The binder covers a surface of the DUF721 domain-containing protein from Ilumatobacter where helices lie beside a short stretch of strand. The helices present aliphatic side chains, a pair of glycines, a phenylalanine and a few polar or charged groups, while the strand mixes lysines with hydrophobic residues. The binder is a mostly helical minibinder of 89 residues.

Target sequence: MDDPVPITRSLDNIMKSLRGTDRIQVGGLFSKWDDAVGAQISAHVKPIKLDKGTLLVEADEAAWATQVKFLSDTIISRLHDVARVDIDRVEVRVKSARRGR

Starting binder sequence: SSEEEEANKKLAEYMKLADDLFKYLAKQFKKGEKYISLDVLEFTLDFAKDVLEEAEKLPKYSKDEKKLKKIRDQIKEIEKMIKEAKAAQ

In silico complex, binder last:
Amino acid sequence: MDDPVPITRSLDNIMKSLRGTDRIQVGGLFSKWDDAVGAQISAHVKPIKLDKGTLLVEADEAAWATQVKFLSDTIISRLHDVARVDIDRVEVRVKSARRGR
Amino acid sequence: SSEEEEANKKLAEYMKLADDLFKYLAKQFKKGEKYISLDVLEFTLDFAKDVLEEAEKLPKYSKDEKKLKKIRDQIKEIEKMIKEAKAAQ
């Protein structure tokens, strides 16, 4: 079946194909992370994933994880304003140094 | 039509986001950053592939071979980053 040539895409079809707002929010979060949290946090804390309103980040050491926990509400507000992403909570873990575990 | 114009605007936004994501990843990867999440790499790859597929279907973009080639090249680079990231474990 040599397929019919697609003529027109509706906005709904494009949104479904690109998974709509969730992908835009996630993409904005990753691409604008440095701007949202600032150079000092972004040098030590990286976004890992956004799942159902929970942003998982990883800090390179415990002191930075503590700082992120303290600043969670500020980070959420900045991500909303800068990256246009809605975050309910931030979860922080420290980069594992374990080998063989 | 109005619907096609809105679709073009949305796709243009998505293309810019894909480009911004790629630039972010390329910058981090050049530094040899061990923090780059495989989840972020794979998210960007899947998104860029979907953006390319939609760009190839809309008349405004399907004829813009420079833009299509740029996205295809970016996809290949992300695939290389994923392969290297998996090899480094």
């Amino acid at each position: 079946m040599d397929d019919p040539v697609p003529i027109t895409r509706s906005l709904d079809n494009i949104m479904k194909s690109l998974r709509g707002t969730d992908r835009i929010q996630v993409g904005g979060l990753f691409s604008k992370w440095d701007d949202a949290v600032g150079a000092q946090i972004s040098a030590h804390v990286k976004p890992i994933k956004l799942d159902k309103g929970t942003l998982l980040v990883e800090a390179d050491e415990a002191a930075w994880a503590t700082q992120v926990k303290f600043l969670s509400d500020t980070i959420i507000s900045r991500l909303h304003d800068v990256a246009r992403v809605d975050i309910d909570r931030v979860e922080v873990r420290v980069k594992s140094a374990r080998r063989g575990r | 039509s109005s619907e096609e114009e809105e679709a073009n605007k949305k796709l243009a936004e998505y293309m810019k986001l894909a480009d911004d994501l790629f630039k972010y990843l390329a910058k981090q990867f050049k530094k040899g950053e061990k923090y780059i999440s495989l989840d972020v790499l794979e998210f960007t790859l899947d998104f860029a592939k979907d953006v390319l597929e939609e760009a190839e279907k809309l008349p405004k973009y399907s004829k813009d071979e420079k833009k299509l080639k740029k996205i295809r090249d970016q996809i290949k680079e992300i695939e290389k980053m994923i392969k290297e990231a998996k090899a480094a474990q």

All structures and binding effects here are model predictions, not experimental findings. Each round makes its replacements in the best design so far and is compared with that design.

## Round 1: Glu3Ile and Ala7Phe

Both replacements sit near the start of the binder's first helix, where Glu3 grazes target Leu11 and Ala7 just reaches target Ile14. Together they are predicted to diminish binding sharply, so the starting design stays.

The variant cannot be placed reliably on the target, leaving no new contacts to interpret. Larger hydrophobic groups might seem to suit this aliphatic patch, but a phenylalanine may not fit where an alanine did. Either replacement could be responsible.

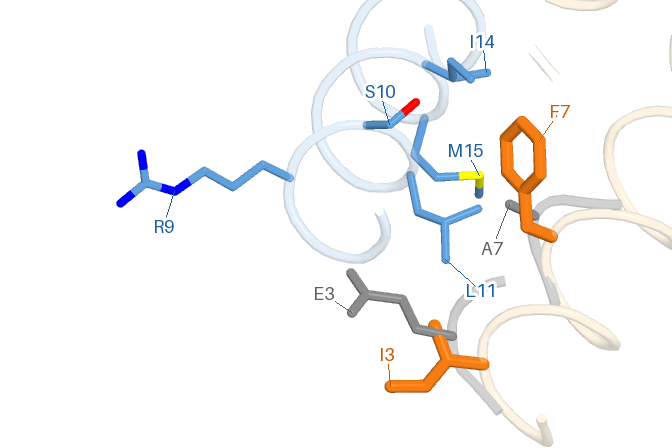
Glu3Ile and Ala7Phe near target Leu11, Ile14 and Met15, with old side chains in gray, new ones in orange and target residues in blue. The close-ups each come from a single predicted structure, whose polar contacts are dashed; a bond that most other predictions lack is treated as absent in the text.

## Round 2: Asp46Glu

Asp46, in the binder's second helix, makes a backbone hydrogen bond to target Arg23. Glutamate keeps the charge and adds one methylene. Predicted binding is much weaker, and the replacement is dropped.

No dependable binding mode emerges. A backbone bond does not in itself require aspartate, so the contact does not explain a loss this large.

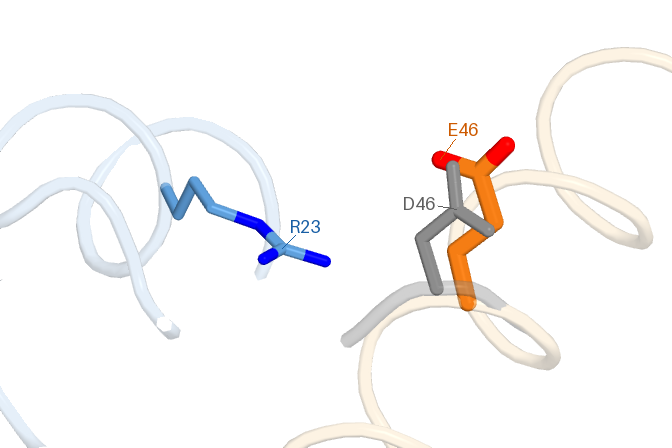
Asp46Glu beside target Arg23.

## Round 3: Tyr24Ile

Tyr24, on the binder's first helix, lies lightly against target Phe30, Asp34, Lys46 and Pro47, where helix and strand meet. Replacing it with isoleucine is predicted to be strongly deleterious, and the tyrosine stays.

The variant's position on the target is uncertain. A long, flat ring may span this junction in a way that a shorter aliphatic side chain cannot, even though each of its contacts looks minor.

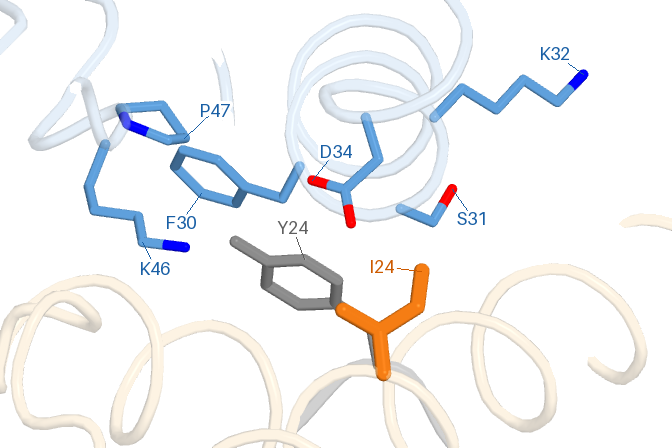
Tyr24Ile, with the variant laid onto the earlier design's pose, among target Phe30, Asp34, Lys46 and Pro47.

## Round 4: Asp50Glu

Asp50, on the binder's second helix, forms a salt bridge with target Arg23. With glutamate in its place, computed binding goes down steeply, so the starting design is retained.

There is no trustworthy complex to inspect. Since the charge is unchanged, a likely explanation is geometry: the shorter aspartate may hold its carboxylate at just the distance the arginine needs.

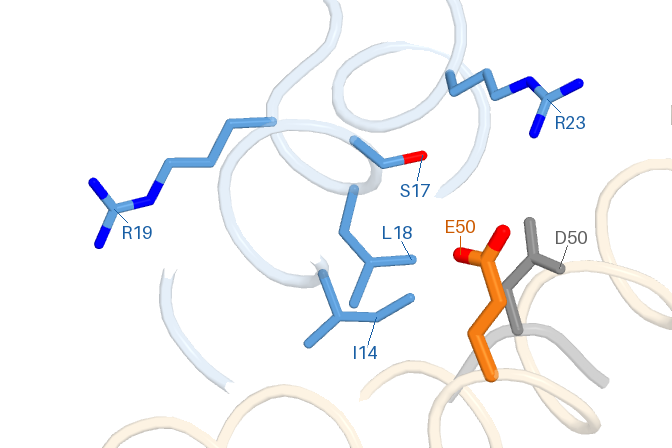
Asp50Glu with target Ser17, Leu18, Arg19 and Arg23.

## Round 5: Gln28Glu and Lys34Ala

Gln28, on the binder's first helix, hydrogen bonds to target Lys46, and Lys34, in the following loop, brushes target Lys95. The double variant underperforms by a wide margin in silico and is set aside.

It settles into no clear orientation. Adding an acid and removing a positive charge near target lysines looks reasonable electrostatically, so simple charge matching does not account for the result. The two effects cannot be separated.

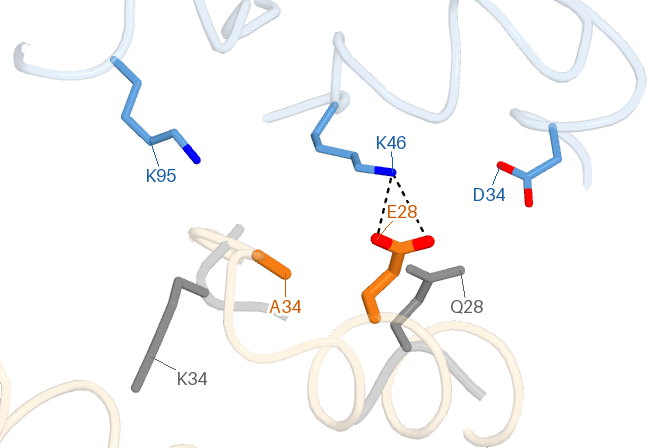
Gln28Glu and Lys34Ala near target Asp34, Lys46 and Lys95.

## Round 6: Lys57Tyr and Pro59Gln

Lys57 lies at the end of the binder's second helix and Pro59 in the loop beyond it. Neither has a persistent contact with the target. Replacing both is predicted to diminish binding, though less severely than in the earlier rounds, and neither change is kept.

The modelled placement is again unreliable, and the old contacts offer no explanation. Losing the proline might loosen the loop, but that is only a guess.

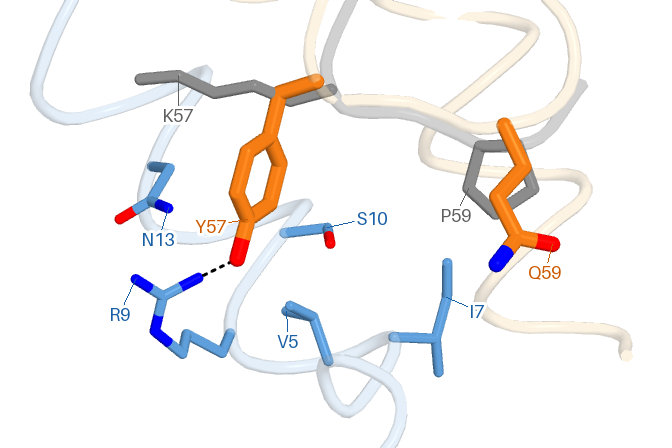
Lys57Tyr and Pro59Gln with target Val5, Ile7, Arg9, Ser10 and Asn13.

## Round 7: Phe43Asp and Phe47Leu

These phenylalanines are one turn apart on the binder's second helix. Phe43 rests against target Arg23, Val26, Gly27 and Phe30, and Phe47 against target Ile24. Predicted binding is far weaker with the two replacements, so both rings remain.

No convincing complex forms in the model. Glycine has no side chain, so target Gly27 leaves a shallow hollow that a ring can cover. Aspartate would probably fill it poorly and bury a charge, although the smaller leucine at binder position 47 may also contribute.

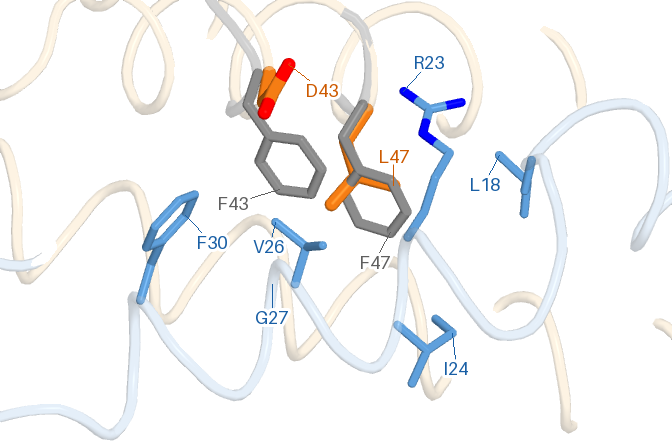
Phe43Asp and Phe47Leu, with the variant laid onto the earlier design's pose, against target Arg23, Ile24, Val26, Gly27 and Phe30.

## Round 8: Glu33Pro and Asp39Tyr

Glu33, in the loop between the binder's first two helices, has no lasting target contact. Asp39, early in the second helix, only skims target Ile48 and Lys49. The pair is predicted to boost binding, and this variant becomes the best design so far.

Binder Tyr39 lies against target Phe30 and Lys49 and hydrogen bonds to the backbone of target Leu50. Pro33 makes no regular contact, but neighboring binder Lys34 gains a backbone hydrogen bond to target Lys46. In exchange, binder Leu21 and Phe43 lose their packing with target Phe30, and binder Glu54 its packing with target Ser17.

Tyrosine plausibly suits this spot because its ring covers nonpolar surface while its hydroxyl can reach the strand. Proline may also stiffen the loop, so neither replacement gets sole credit.

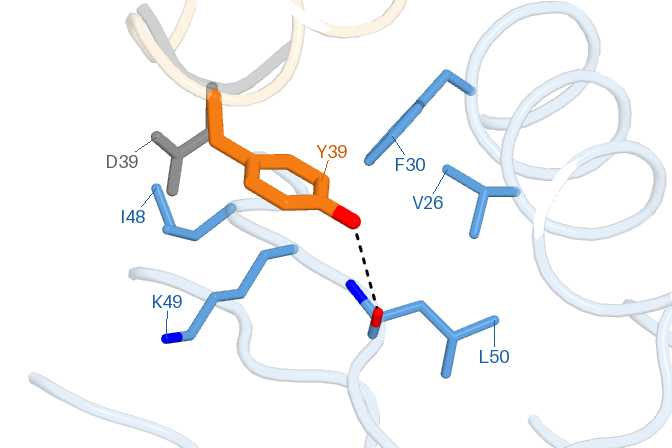
Asp39Tyr with target Phe30, Ile48, Lys49 and Leu50.

## Round 9: Asp50Leu

In the design now carrying Pro33 and Tyr39, binder Asp50 still pairs with target Arg23. Leucine offers a similar branched shape without the charge. The replacement is predicted to be highly deleterious and is discarded.

The variant has no well-defined position on the target, and leucine cannot form a salt bridge. Taken with the glutamate result, this suggests that the site needs both a negative charge and a short reach.

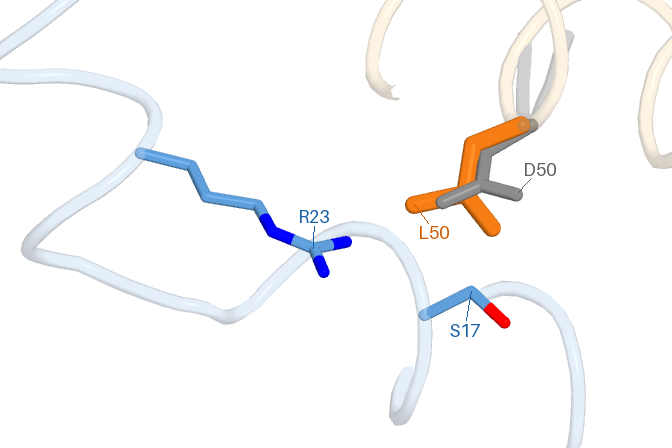
Asp50Leu next to target Ser17 and Arg23.

## Round 10: Val40Tyr and Asp46Trp

On the binder's second helix, Val40 sits against target Phe30, while Asp46 has its backbone hydrogen bond to target Arg23. With large aromatics at both positions, computed binding goes far down, and the best design so far is unchanged.

The arrangement of the complex is too uncertain to read. Tyrosine may crowd target Phe30, but position 46 has already been sensitive to a milder change, so the tryptophan is just as plausible a cause.

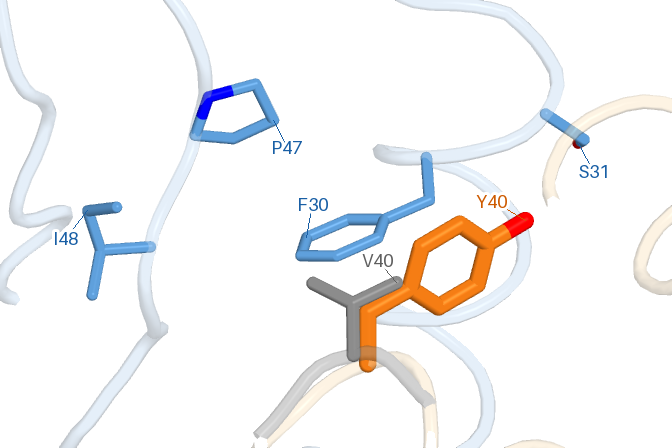
Val40Tyr near target Phe30, Ser31, Pro47 and Ile48.

## Round 11: Tyr14Leu

Tyr14, in the middle of the binder's first helix, contacts target Met15, Leu18 and Ile24. The leucine variant outperforms the best design so far in silico and is carried forward.

Binder Leu14 keeps the contacts with target Leu18 and Ile24 but not Met15, and binder Phe43 regains its packing against target Phe30. A more compact side chain may let the helices settle together more comfortably. Because it is the only replacement, the predicted gain belongs to it.

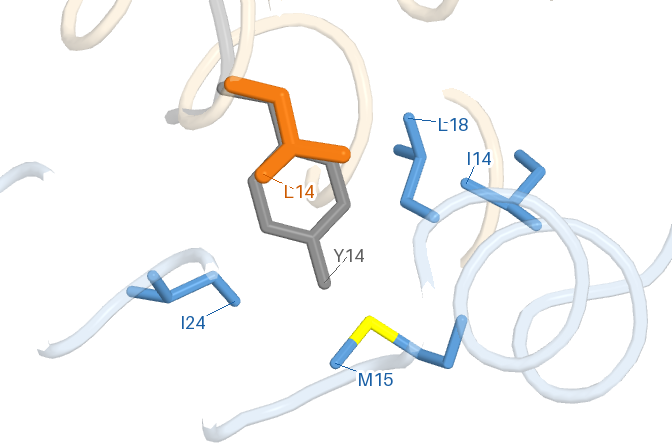
Tyr14Leu among target Ile14, Met15, Leu18 and Ile24.

## Round 12: Lys10Arg and Val40Met

Lys10, on the binder's first helix, lies along target Leu11 and Met15, and binder Val40 touches target Phe30. The combination is predicted to diminish binding greatly and is not adopted.

No reliable pose is found. Arginine keeps the charge but brings a broader tip to a hydrophobic patch, and methionine may be too long for the space beside target Phe30. Either could disturb the fit.

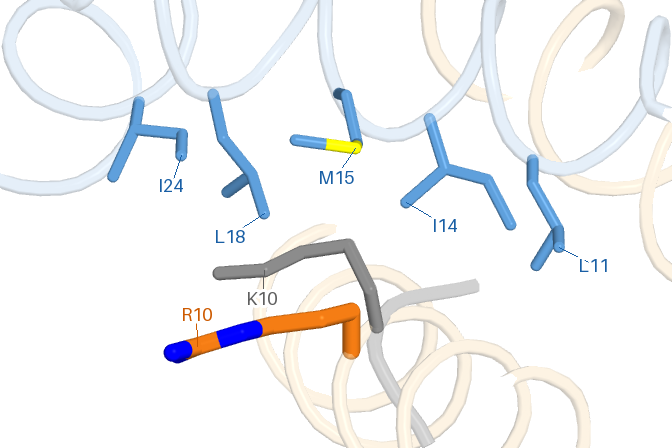
Lys10Arg with target Leu11, Ile14, Met15 and Leu18.

## Round 13: Leu17Val and Val40Met

Leu17, on the binder's first helix, covers target Ile24 and Gly27. Its replacement comes with the same change to binder Val40, next to target Phe30. Predicted binding is much weaker, so Leu17 and Val40 stay.

This time the contacts can be read, and Val17 and Met40 touch the same target residues as their predecessors. The losses are nearby: binder Leu21 leaves target Ser31, binder Tyr39 leaves target Phe30, and binder Phe43 leaves target Gly27. Methionine may prop the interface open, which would fit the other enlargements at position 40. None of those is tested alone, however, and valine at 17 is both shorter and less suited to a helix than leucine.

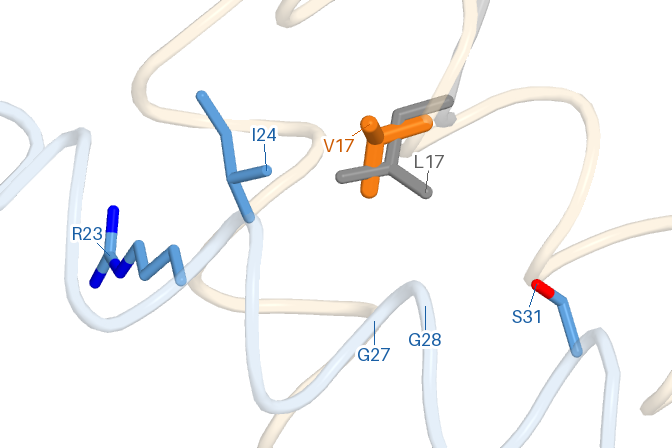
Leu17Val facing target Ile24, Gly27, Gly28 and Ser31.

## Round 14: Leu14Lys and Asp46Ser

Binder Leu14 rests on target Leu18 and Ile24, and binder Asp46 bonds through its backbone to target Arg23. The two replacements together are predicted to be about neutral, and the round 11 design remains the best so far.

The binder shifts on the target. Lys14 only grazes target Ile24, and Ser46 lightly meets target Leu11, Met15 and Arg23. Binder Glu42 gains packing with target Leu11, while binder Lys10 loses target Leu11 and Met15, and binder Asp50 loses target Leu18. The new pose may compensate for what is lost, so this is weak evidence that either replacement would be harmless alone.

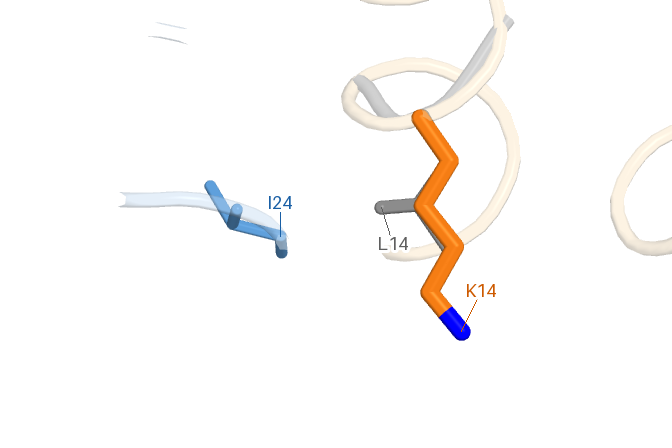
Leu14Lys beside target Ile24, with the old binder laid onto the new pose.

## Round 15: Tyr24Leu

Binder Tyr24 now packs against target Phe30 and Ser31. Leucine is hydrophobic and, unlike isoleucine, strongly favors helices. Computed binding nevertheless goes down sharply, and tyrosine is kept.

The model gives no dependable placement. With both aliphatic replacements faring so poorly, helix preference is unlikely to be the main issue. The ring, its hydroxyl or simply its reach probably matters.

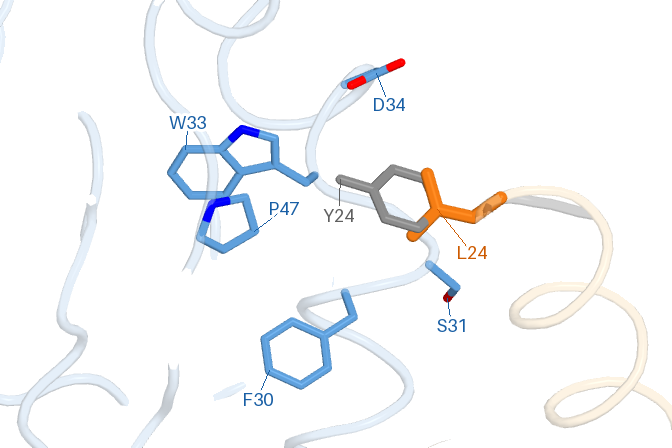
Tyr24Leu near target Phe30, Ser31, Trp33, Asp34 and Pro47.

## Round 16: Leu25Ala and Val40Ala

Leu25, on the binder's first helix, makes no sustained target contact, while binder Val40 still sits on target Phe30. Trimming both to alanine is predicted to be beneficial, and both replacements are kept.

Ala40 still reaches target Phe30, and Ala25 has no regular target partner. Binder Leu14 loses its packing with target Ile24, and binder Phe43 with target Phe30, so added contacts do not explain the gain. A small residue at 40 may relieve crowding, consistent with the tyrosine and methionine variants, but Ala25 could also adjust the binder's own packing.

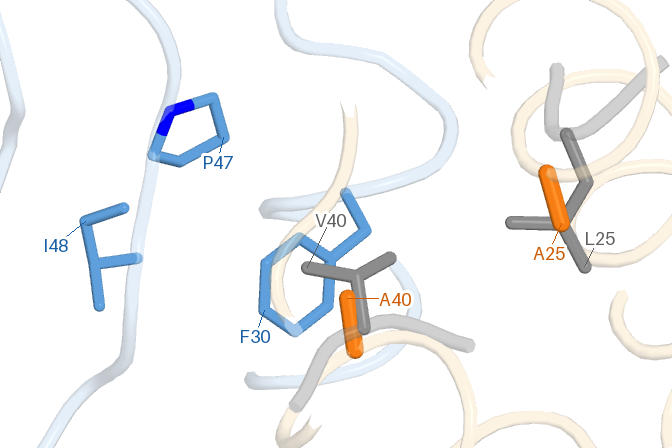
Val40Ala and Leu25Ala with target Phe30, Pro47 and Ile48.

## The resulting design and what the target favors

The best design overall comes from round 16. It carries Tyr14Leu, Leu25Ala, Glu33Pro, Asp39Tyr and Val40Ala, its interface is modelled with confidence, and its predicted binding is far stronger than that of the starting design.

Final binder sequence: SSEEEEANKKLAELMKLADDLFKYAAKQFKKGPKYISLYALEFTLDFAKDVLEEAEKLPKYSKDEKKLKKIRDQIKEIEKMIKEAKAAQ

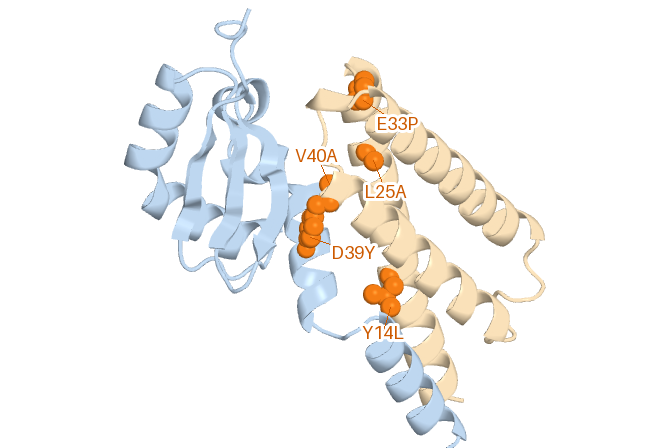
The whole final complex, with the target in pale blue, the binder in pale orange and side chains that differ from the start as orange spheres.

The predictions favor a close-fitting hydrophobic face over the target's helices. Binder Leu17, Leu21 and Phe43 surround target Gly27, binder Phe47 covers target Ile24, and leucine is preferred to tyrosine at binder position 14, against target Leu18. Around target Phe30, the favored arrangement is tyrosine at binder positions 24 and 39 with a small residue at 40, although the evidence for 39 and 40 comes from paired replacements.

Polar contacts border this face. The best supported is the salt bridge from binder Asp50 to target Arg23. The final model also pairs binder Lys27 with target Asp34 and has binder Lys34 and Ser37 hydrogen bonding to target Lys46 and Ile48, respectively, though none of these is tested alone.

The predictions argue against aliphatic replacements for binder Tyr24, lengthening Asp46 or Asp50, removing the charge at 50, enlarging position 40, and giving up Phe43 and Phe47 together. On this surface, modelled binding seems to depend on side-chain length and shape, so keeping a charge or adding hydrophobic bulk does not make a replacement safe.